# Reading a minibinder interface through its substitutions

The target is a dinitrogenase iron-molybdenum cofactor biosynthesis protein from Bacteroidota: MKIAFAIQKQEGWDSIINSRFGRTENFALYDEKSDSFSYKSNEENVDAGHGAGIQASQIVVNFGAEVVITGGSYGPKAFDVLKAAKIKTFSQVGEITLKEAYKNFKANKYSETLESDK

The starting binder, 64 residues long: SPPEEARRLLRLARRAIRRARAGGGEEARARIRRLAADLYILKEAAPDSPEVRRRYEQLQREAS

Backbone model:
Amino acid sequence: MKIAFAIQKQEGWDSIINSRFGRTENFALYDEKSDSFSYKSNEENVDAGHGAGIQASQIVVNFGAEVVITGGSYGPKAFDVLKAAKIKTFSQVGEITLKEAYKNFKANKYSETLESDK
Amino acid sequence: SPPEEARRLLRLARRAIRRARAGGGEEARARIRRLAADLYILKEAAPDSPEVRRRYEQLQREAS
Repeated sequence: MKIAFAIQKQEGWDSIINSRFGRTENFALYDEKSDSFSYKSNEENVDAGHGAGIQASQIVVNFGAEVVITGGSYGPKAFDVLKAAKIKTFSQVGEITLKEAYKNFKANKYSETLESDK
Repeated sequence: SPPEEARRLLRLARRAIRRARAGGGEEARARIRRLAADLYILKEAAPDSPEVRRRYEQLQREAS
């Protein structure tokens, strides 16, 4: 399974989850089959006025993610793209390490997000 | 044109759906997800095109 995380810095398992989805600095993709990370910078969207959510969602979709996890919530436009792509969305995990977020996800401690924020 | 692009995206998505149903694995499913996102974004960029909206709705029904 390929899982995308909204992260601050690219630090593998030590990466800190970002509460912002559209304006996060980076995305990590964890591939469970190969036990490996790949990264995509989203820094051009950190200060974007609008459109950041759609662009971030495109990164996640194009990355090949089946699941996405963010520390806070999704904006409505980002959420709509992710749901149109049938990506499972998880949120409100807080600004914890990627390692802890992954552990909690695999232990079924998070519920799928059914609605965007706002 | 947006209607032509919507028709193209739907044709590609239908091919990927057939592959996924025939056991095409995660690569086919990832392609469906990408094409669905692309068509949704096209629909939002062409709000005055009922054909683009219809093609998006067709994709969503067939991919469900």

The binder's second and third helices face a site formed by the target's helical residues I54, Q58, V61, D80, V81, A84 and A85, bordered by loop residues A65, E66 and K86. All structures and binding effects here are computed, not measured. Each variant makes substitutions in the running best, initially the starting binder, and is compared with it.

## 1. R33->K

Problem: Binder R33, in helix 2, hydrogen-bonds to the target's A65 backbone and rests against A85. Does R33->K leave binding intact?

Solution: No, it impairs predicted binding. Lysine keeps the A85 contact but bonds to the target's A85 and K86 backbone instead. Charge alone apparently cannot replace arginine's reach and broad hydrogen-bonding tip.

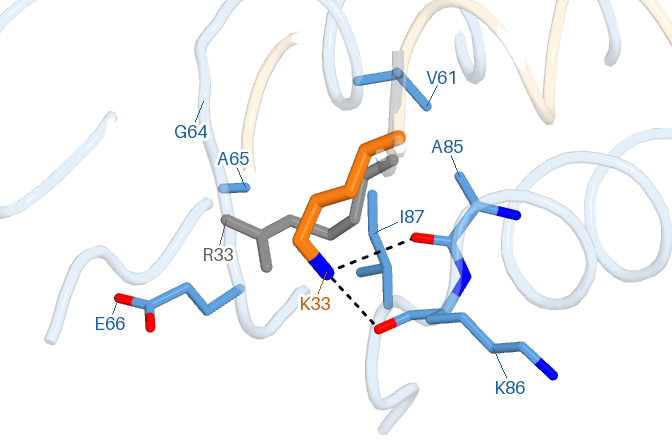
R33->K near target A65, E66, A85 and K86, with the old side chain gray, the new one orange and target residues blue. These views use one predicted model apiece and draw its polar contacts as dashes; a bond that most other predictions lack is treated as absent in the text.

## 2. R33->V and A36->W

Problem: Near binder R33, A36 grazes target A84 and A85. Say we engineer in R33->V and A36->W. Gain, loss, or no real change?

Solution: A large predicted loss, with no reliable binding pose. Valine cannot make arginine's hydrogen bond, and tryptophan may crowd the surface; either could be responsible.

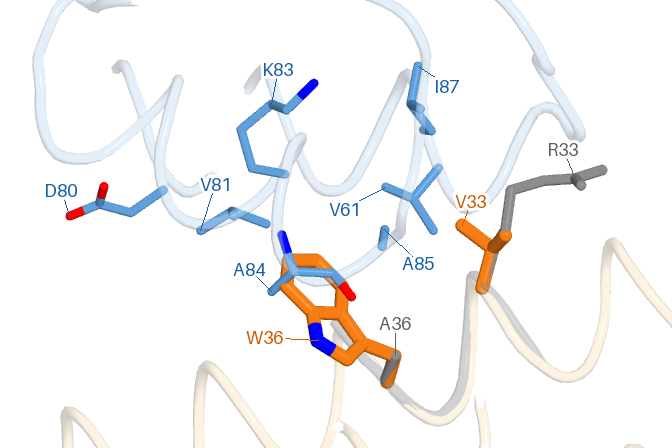
R33->V and A36->W, laid onto the earlier pose, near target V61, A84 and A85.

## 3. L59->V

Problem: Binder L59, in helix 3, has no lasting target contact. How would binding shift with L59->V?

Solution: It is predicted to stay about the same. Valine also stays clear of the target, and the starting binder remains the running best.

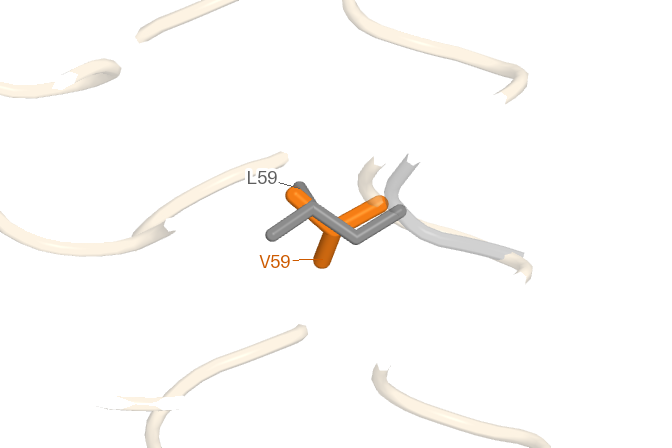
L59->V, with no target residue close enough to draw.

## 4. A36->I and Q60->W

Problem: Binder A36 skims target A84 and A85, while Q60, in helix 3, hydrogen-bonds to target K86 and the A84 backbone. Which way does affinity move with A36->I and Q60->W?

Solution: Downward, in the prediction, and the pose is uncertain. Losing glutamine's amide may matter, but so may isoleucine's branching close to the backbone.

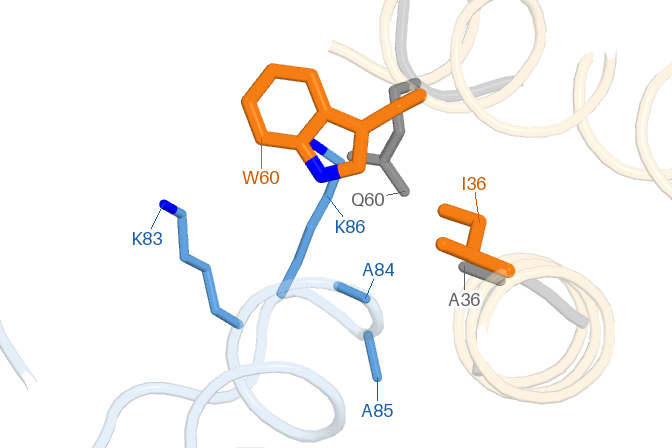
A36->I and Q60->W near target A84, A85 and K86.

## 5. I41->K

Problem: Binder I41, in helix 2, nestles against target I54, Q58 and V81. Explain what I41->K does to binding.

Solution: It severely impairs predicted binding, and no convincing pose emerges. This largely nonpolar patch probably cannot compensate a charge for the water it must shed.

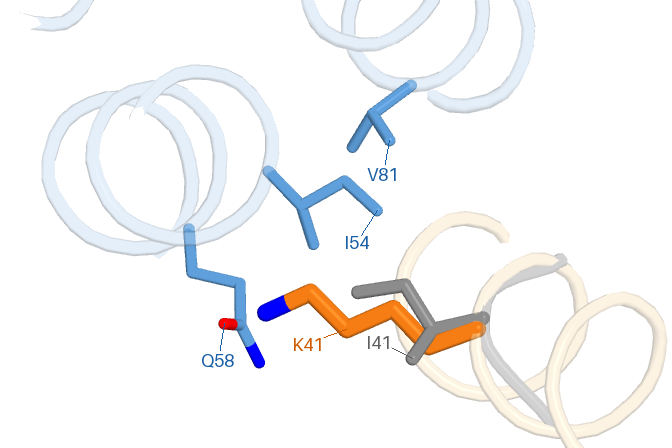
I41->K, laid onto the earlier pose, near target I54, Q58 and V81.

## 6. A36->L

Problem: Binder A36 only brushes target A84 and A85. State how A36->L alters the interaction.

Solution: The predicted interaction is enhanced. Leucine reaches target K86, plausibly filling space that alanine leaves open and covering part of the lysine's hydrocarbon stem. This variant becomes the running best.

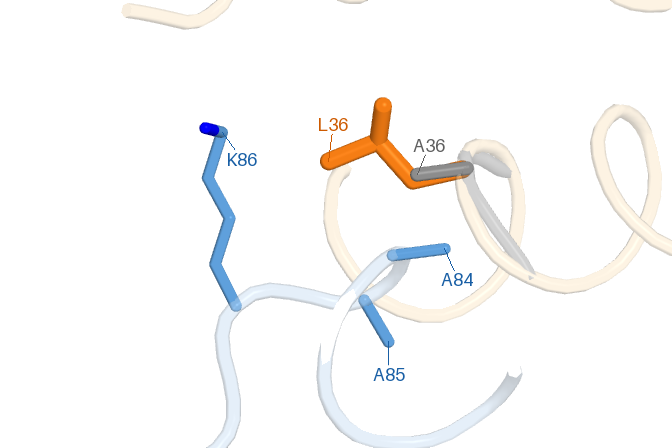
A36->L near target A84, A85 and K86.

## 7. A30->T and A45->G

Problem: Neither A30 nor A45, in binder helix 2, touches the target consistently. Do A30->T and A45->G leave binding intact?

Solution: Yes, and predicted binding improves. T30 settles against target G64, G45 makes no steady contact, and binder E26 stops packing against target E66. Threonine may suit the backbone that glycine leaves exposed, though this pair cannot separate the effects. Both substitutions carry forward.

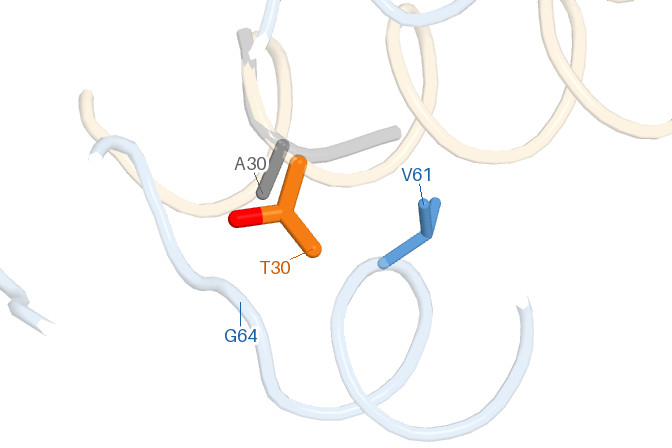
A30->T near target V61 and G64.

## 8. E26->D and R34->K

Problem: In helix 2 of the running best, E26 touches target K2 and lies near the similarly charged E66, while R34 leans on target N62. Say we introduce E26->D and R34->K. Gain, loss, or no real change?

Solution: A predicted gain, and both carry forward. D26 forms a salt bridge with target K33, and binder K34 keeps the N62 contact. Exchanging repulsion for attraction is a plausible reason, although lysine may contribute too.

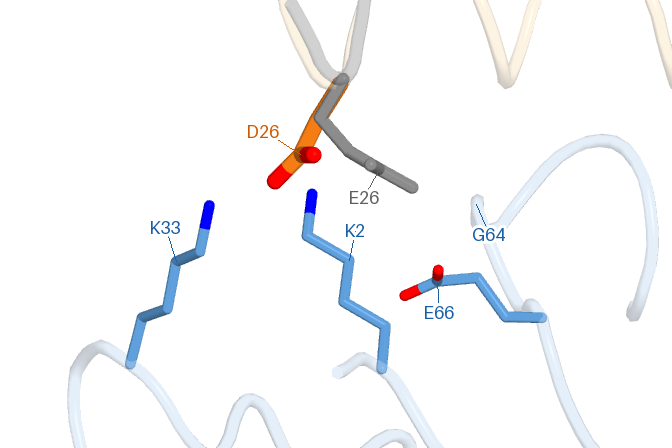
E26->D near target K2, K33, G64 and E66.

## 9. R33->T

Problem: Binder R33 now forms a salt bridge with target E66 and still meets A85. How would binding shift with R33->T?

Solution: It is expected to weaken sharply, with no dependable pose. Threonine is short and neutral, so it presumably cannot replace either contact.

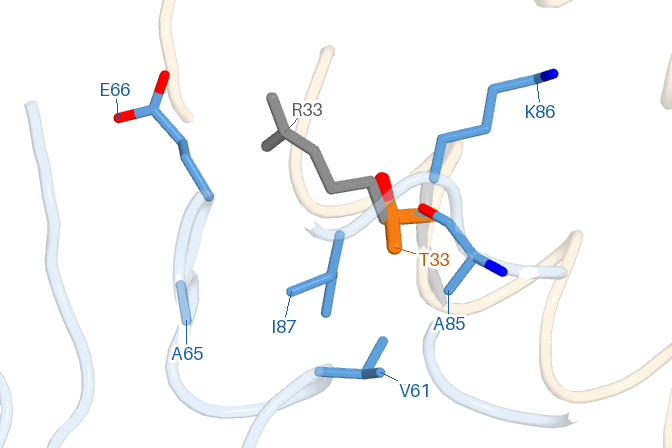
R33->T, laid onto the earlier pose, near target A65, E66 and A85.

## 10. K34->H and Y40->V

Problem: Binder K34 touches target N62. Y40, also in helix 2, covers target D80, V81 and A84 and hydrogen-bonds to D80. Which way does affinity move with K34->H and Y40->V?

Solution: Steeply downward, as modelled, and the pose is unresolved. Valine lacks both the ring and the hydroxyl, a likely cost, but histidine may share the blame.

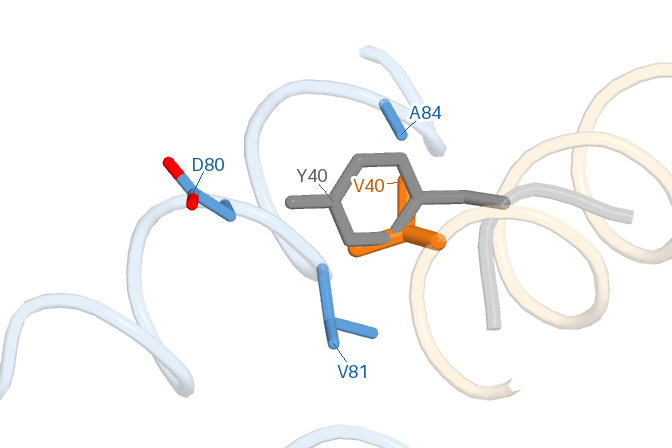
Y40->V near target D80, V81 and A84.

## 11. T30->A and Q60->M

Problem: Binder T30 sits against target G64, and Q60 bonds to target K86 and the A84 backbone. Explain what T30->A and Q60->M do to binding.

Solution: They greatly impair predicted binding. A30 has no steady contact, M60 merely grazes target A84, and binder Y56 slips off A84. Weakening separate parts of the interface together may compound the damage.

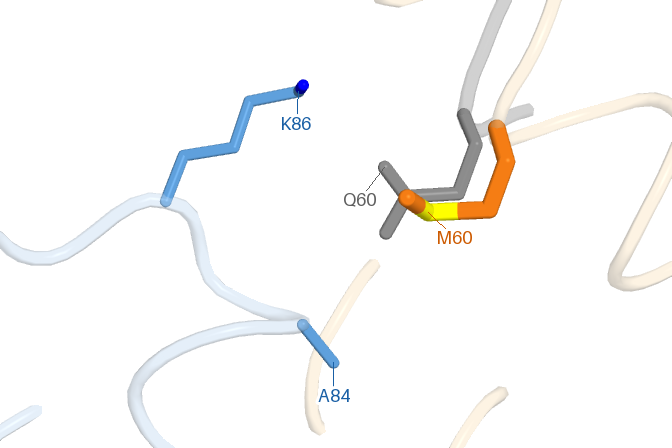
Q60->M near target A84 and K86.

## 12. I41->T and Y56->F

Problem: Binder I41 fits against target I54, Q58 and V81, and Y56, in helix 3, rests on target A84. State how I41->T and Y56->F alter the interaction.

Solution: The predicted interaction is much diminished. T41 hydrogen-bonds to target Q58 but gives up the nonpolar packing. F56 keeps the A84 contact, yet binder Q60 loses its hydrogen bonds. The lost packing would fit the I41->K result, though the missing tyrosine hydroxyl could also matter.

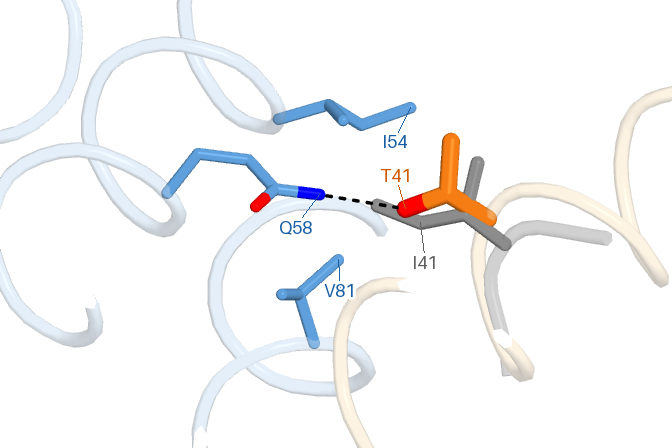
I41->T near target I54, Q58 and V81.

## 13. Q60->M

Problem: Binder Q60 offers its amide to target K86 and the A84 backbone. Does Q60->M alone leave binding intact?

Solution: No, predicted binding suffers, though less than when T30->A accompanies it. Methionine only brushes those residues, and binder Y56 loses target A84. Methionine is similar in size to glutamine, so the amide's hydrogen bonds are probably what count.

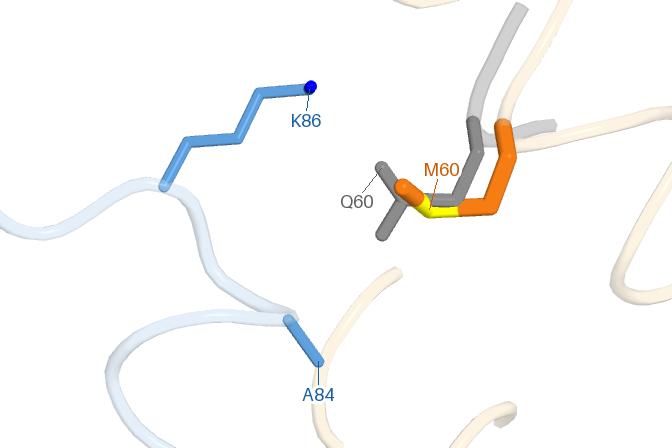
Q60->M near target A84 and K86.

## 14. K34->R and A37->G

Problem: Binder K34 meets target N62, and A37, a turn along helix 2, meets target V61. Say we make K34->R and A37->G. Gain, loss, or no real change?

Solution: A large predicted loss. R34 adds a hydrogen bond to target N62, but G37 leaves V61 and just skims A85. Binder L36 loses target A85, while Y56 and Q60 lose their hold on A84. Earlier running bests tolerate R34, which points tentatively to glycine removing a snug methyl group and loosening the helix.

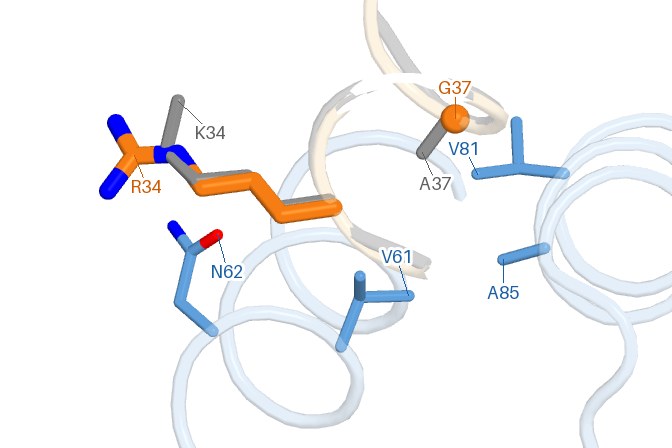
K34->R and A37->G near target V61, N62 and A85.

## 15. A63->Q

Problem: Binder A63, late in helix 3, lightly touches target K86. How would binding shift with A63->Q?

Solution: It is predicted to weaken. Glutamine finds no steady partner, binder L36 loses target K86, and Y56 loses target A84. The larger side chain may disturb how this edge seats.

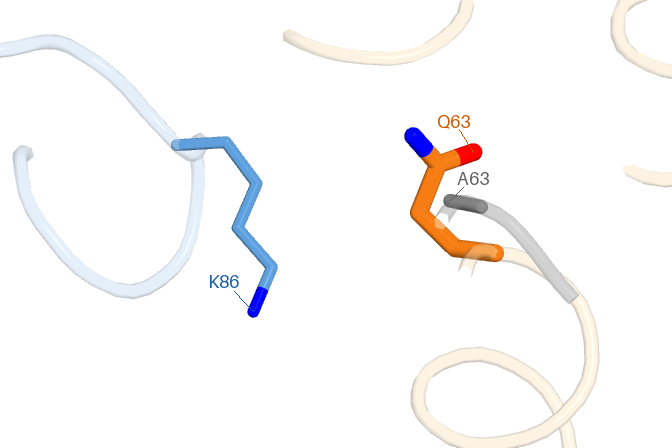
A63->Q near target K86.

## 16. T30->E and D48->N

Problem: Binder T30 touches target G64, while D48, in a loop, has no lasting contact. Which way does affinity move with T30->E and D48->N?

Solution: Downward, by prediction. E30 keeps G64 and forms a salt bridge with target K2, while N48 stays clear. Binder R33 gains a bond to the target's A65 backbone, and K34 reaches target V61. These added contacts do not explain the decline, and neither substitution is isolated.

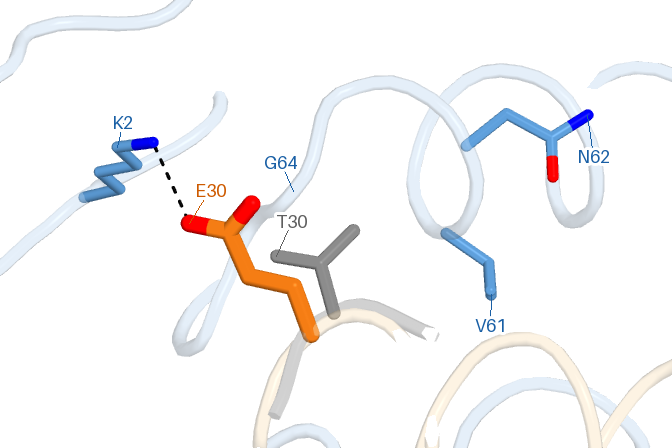
T30->E near target K2 and G64.

## 17. T30->A

Problem: Binder T30 lies against the target's loop at G64. Explain what T30->A alone does to binding.

Solution: It impairs predicted binding. Alanine scarcely reaches G64, binder K34 moves from target N62 to V61, and R33 bonds to the target's A65 backbone. Threonine itself therefore helps, perhaps through a compact fit against the loop.

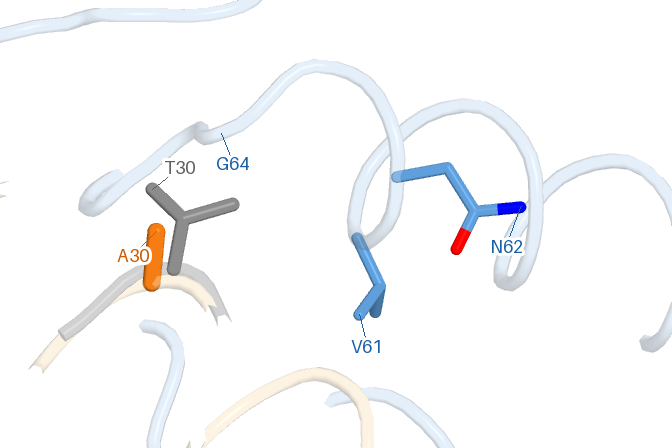
T30->A near target V61, N62 and G64.

## 18. K34->L and Y56->A

Problem: Binder K34 contacts target N62, and Y56 contacts target A84. State how K34->L and Y56->A alter the interaction.

Solution: The predicted interaction is greatly diminished, with no trustworthy pose. Leucine may suit the polar N62 poorly, and alanine removes a ring's worth of surface; their shares are unknown.

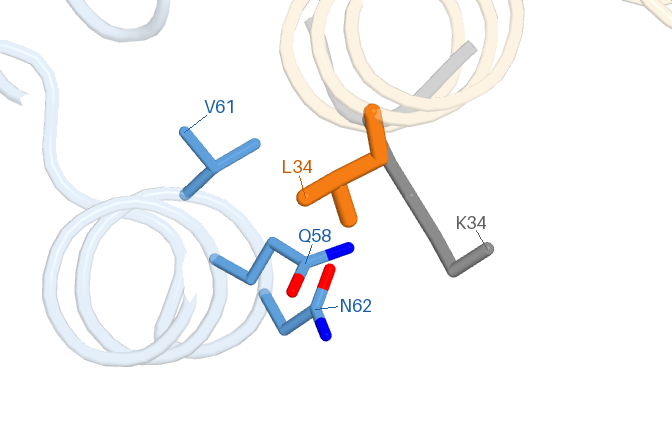
K34->L, laid onto the earlier pose, near target Q58, V61 and N62.

## What this target wants

The best design overall is variant 8: SPPEEARRLLRLARRAIRRARAGGGDEARTRIRKLLADLYILKEGAPDSPEVRRRYEQLQREAS

It carries E26->D, A30->T, R34->K, A36->L and A45->G. Its predicted binding is far better than the starting binder's, and its interface is modelled with confidence.

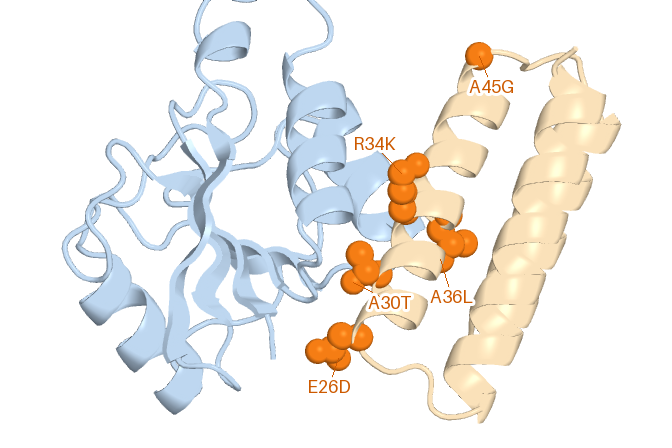
The final complex, with the target pale blue, the binder pale orange and side chains that differ from the start as orange spheres.

The predictions favor a largely nonpolar center on binder helix 2: I41 against target I54, Q58 and V81, and L36 against target A85 and K86. Small A37 on target V61 and aromatic Y40 bonded to target D80 also look valuable, though each is tested only in a pair.

Around that center, they favor arginine at binder position 33 for target E66, threonine at 30 for target G64, and glutamine at 60 for target K86 and the A84 backbone. Binder D26 near target K33, K34 on target N62 and Y56 on target A84 complete the interface, with their individual contributions unresolved.

They disfavor charge at binder position 41, shorter side chains at 33, alanine at 30, a nonpolar replacement at 60 and glutamine at 63. A new hydrogen bond or salt bridge does not guarantee better predicted binding, especially when existing packing is lost along the way.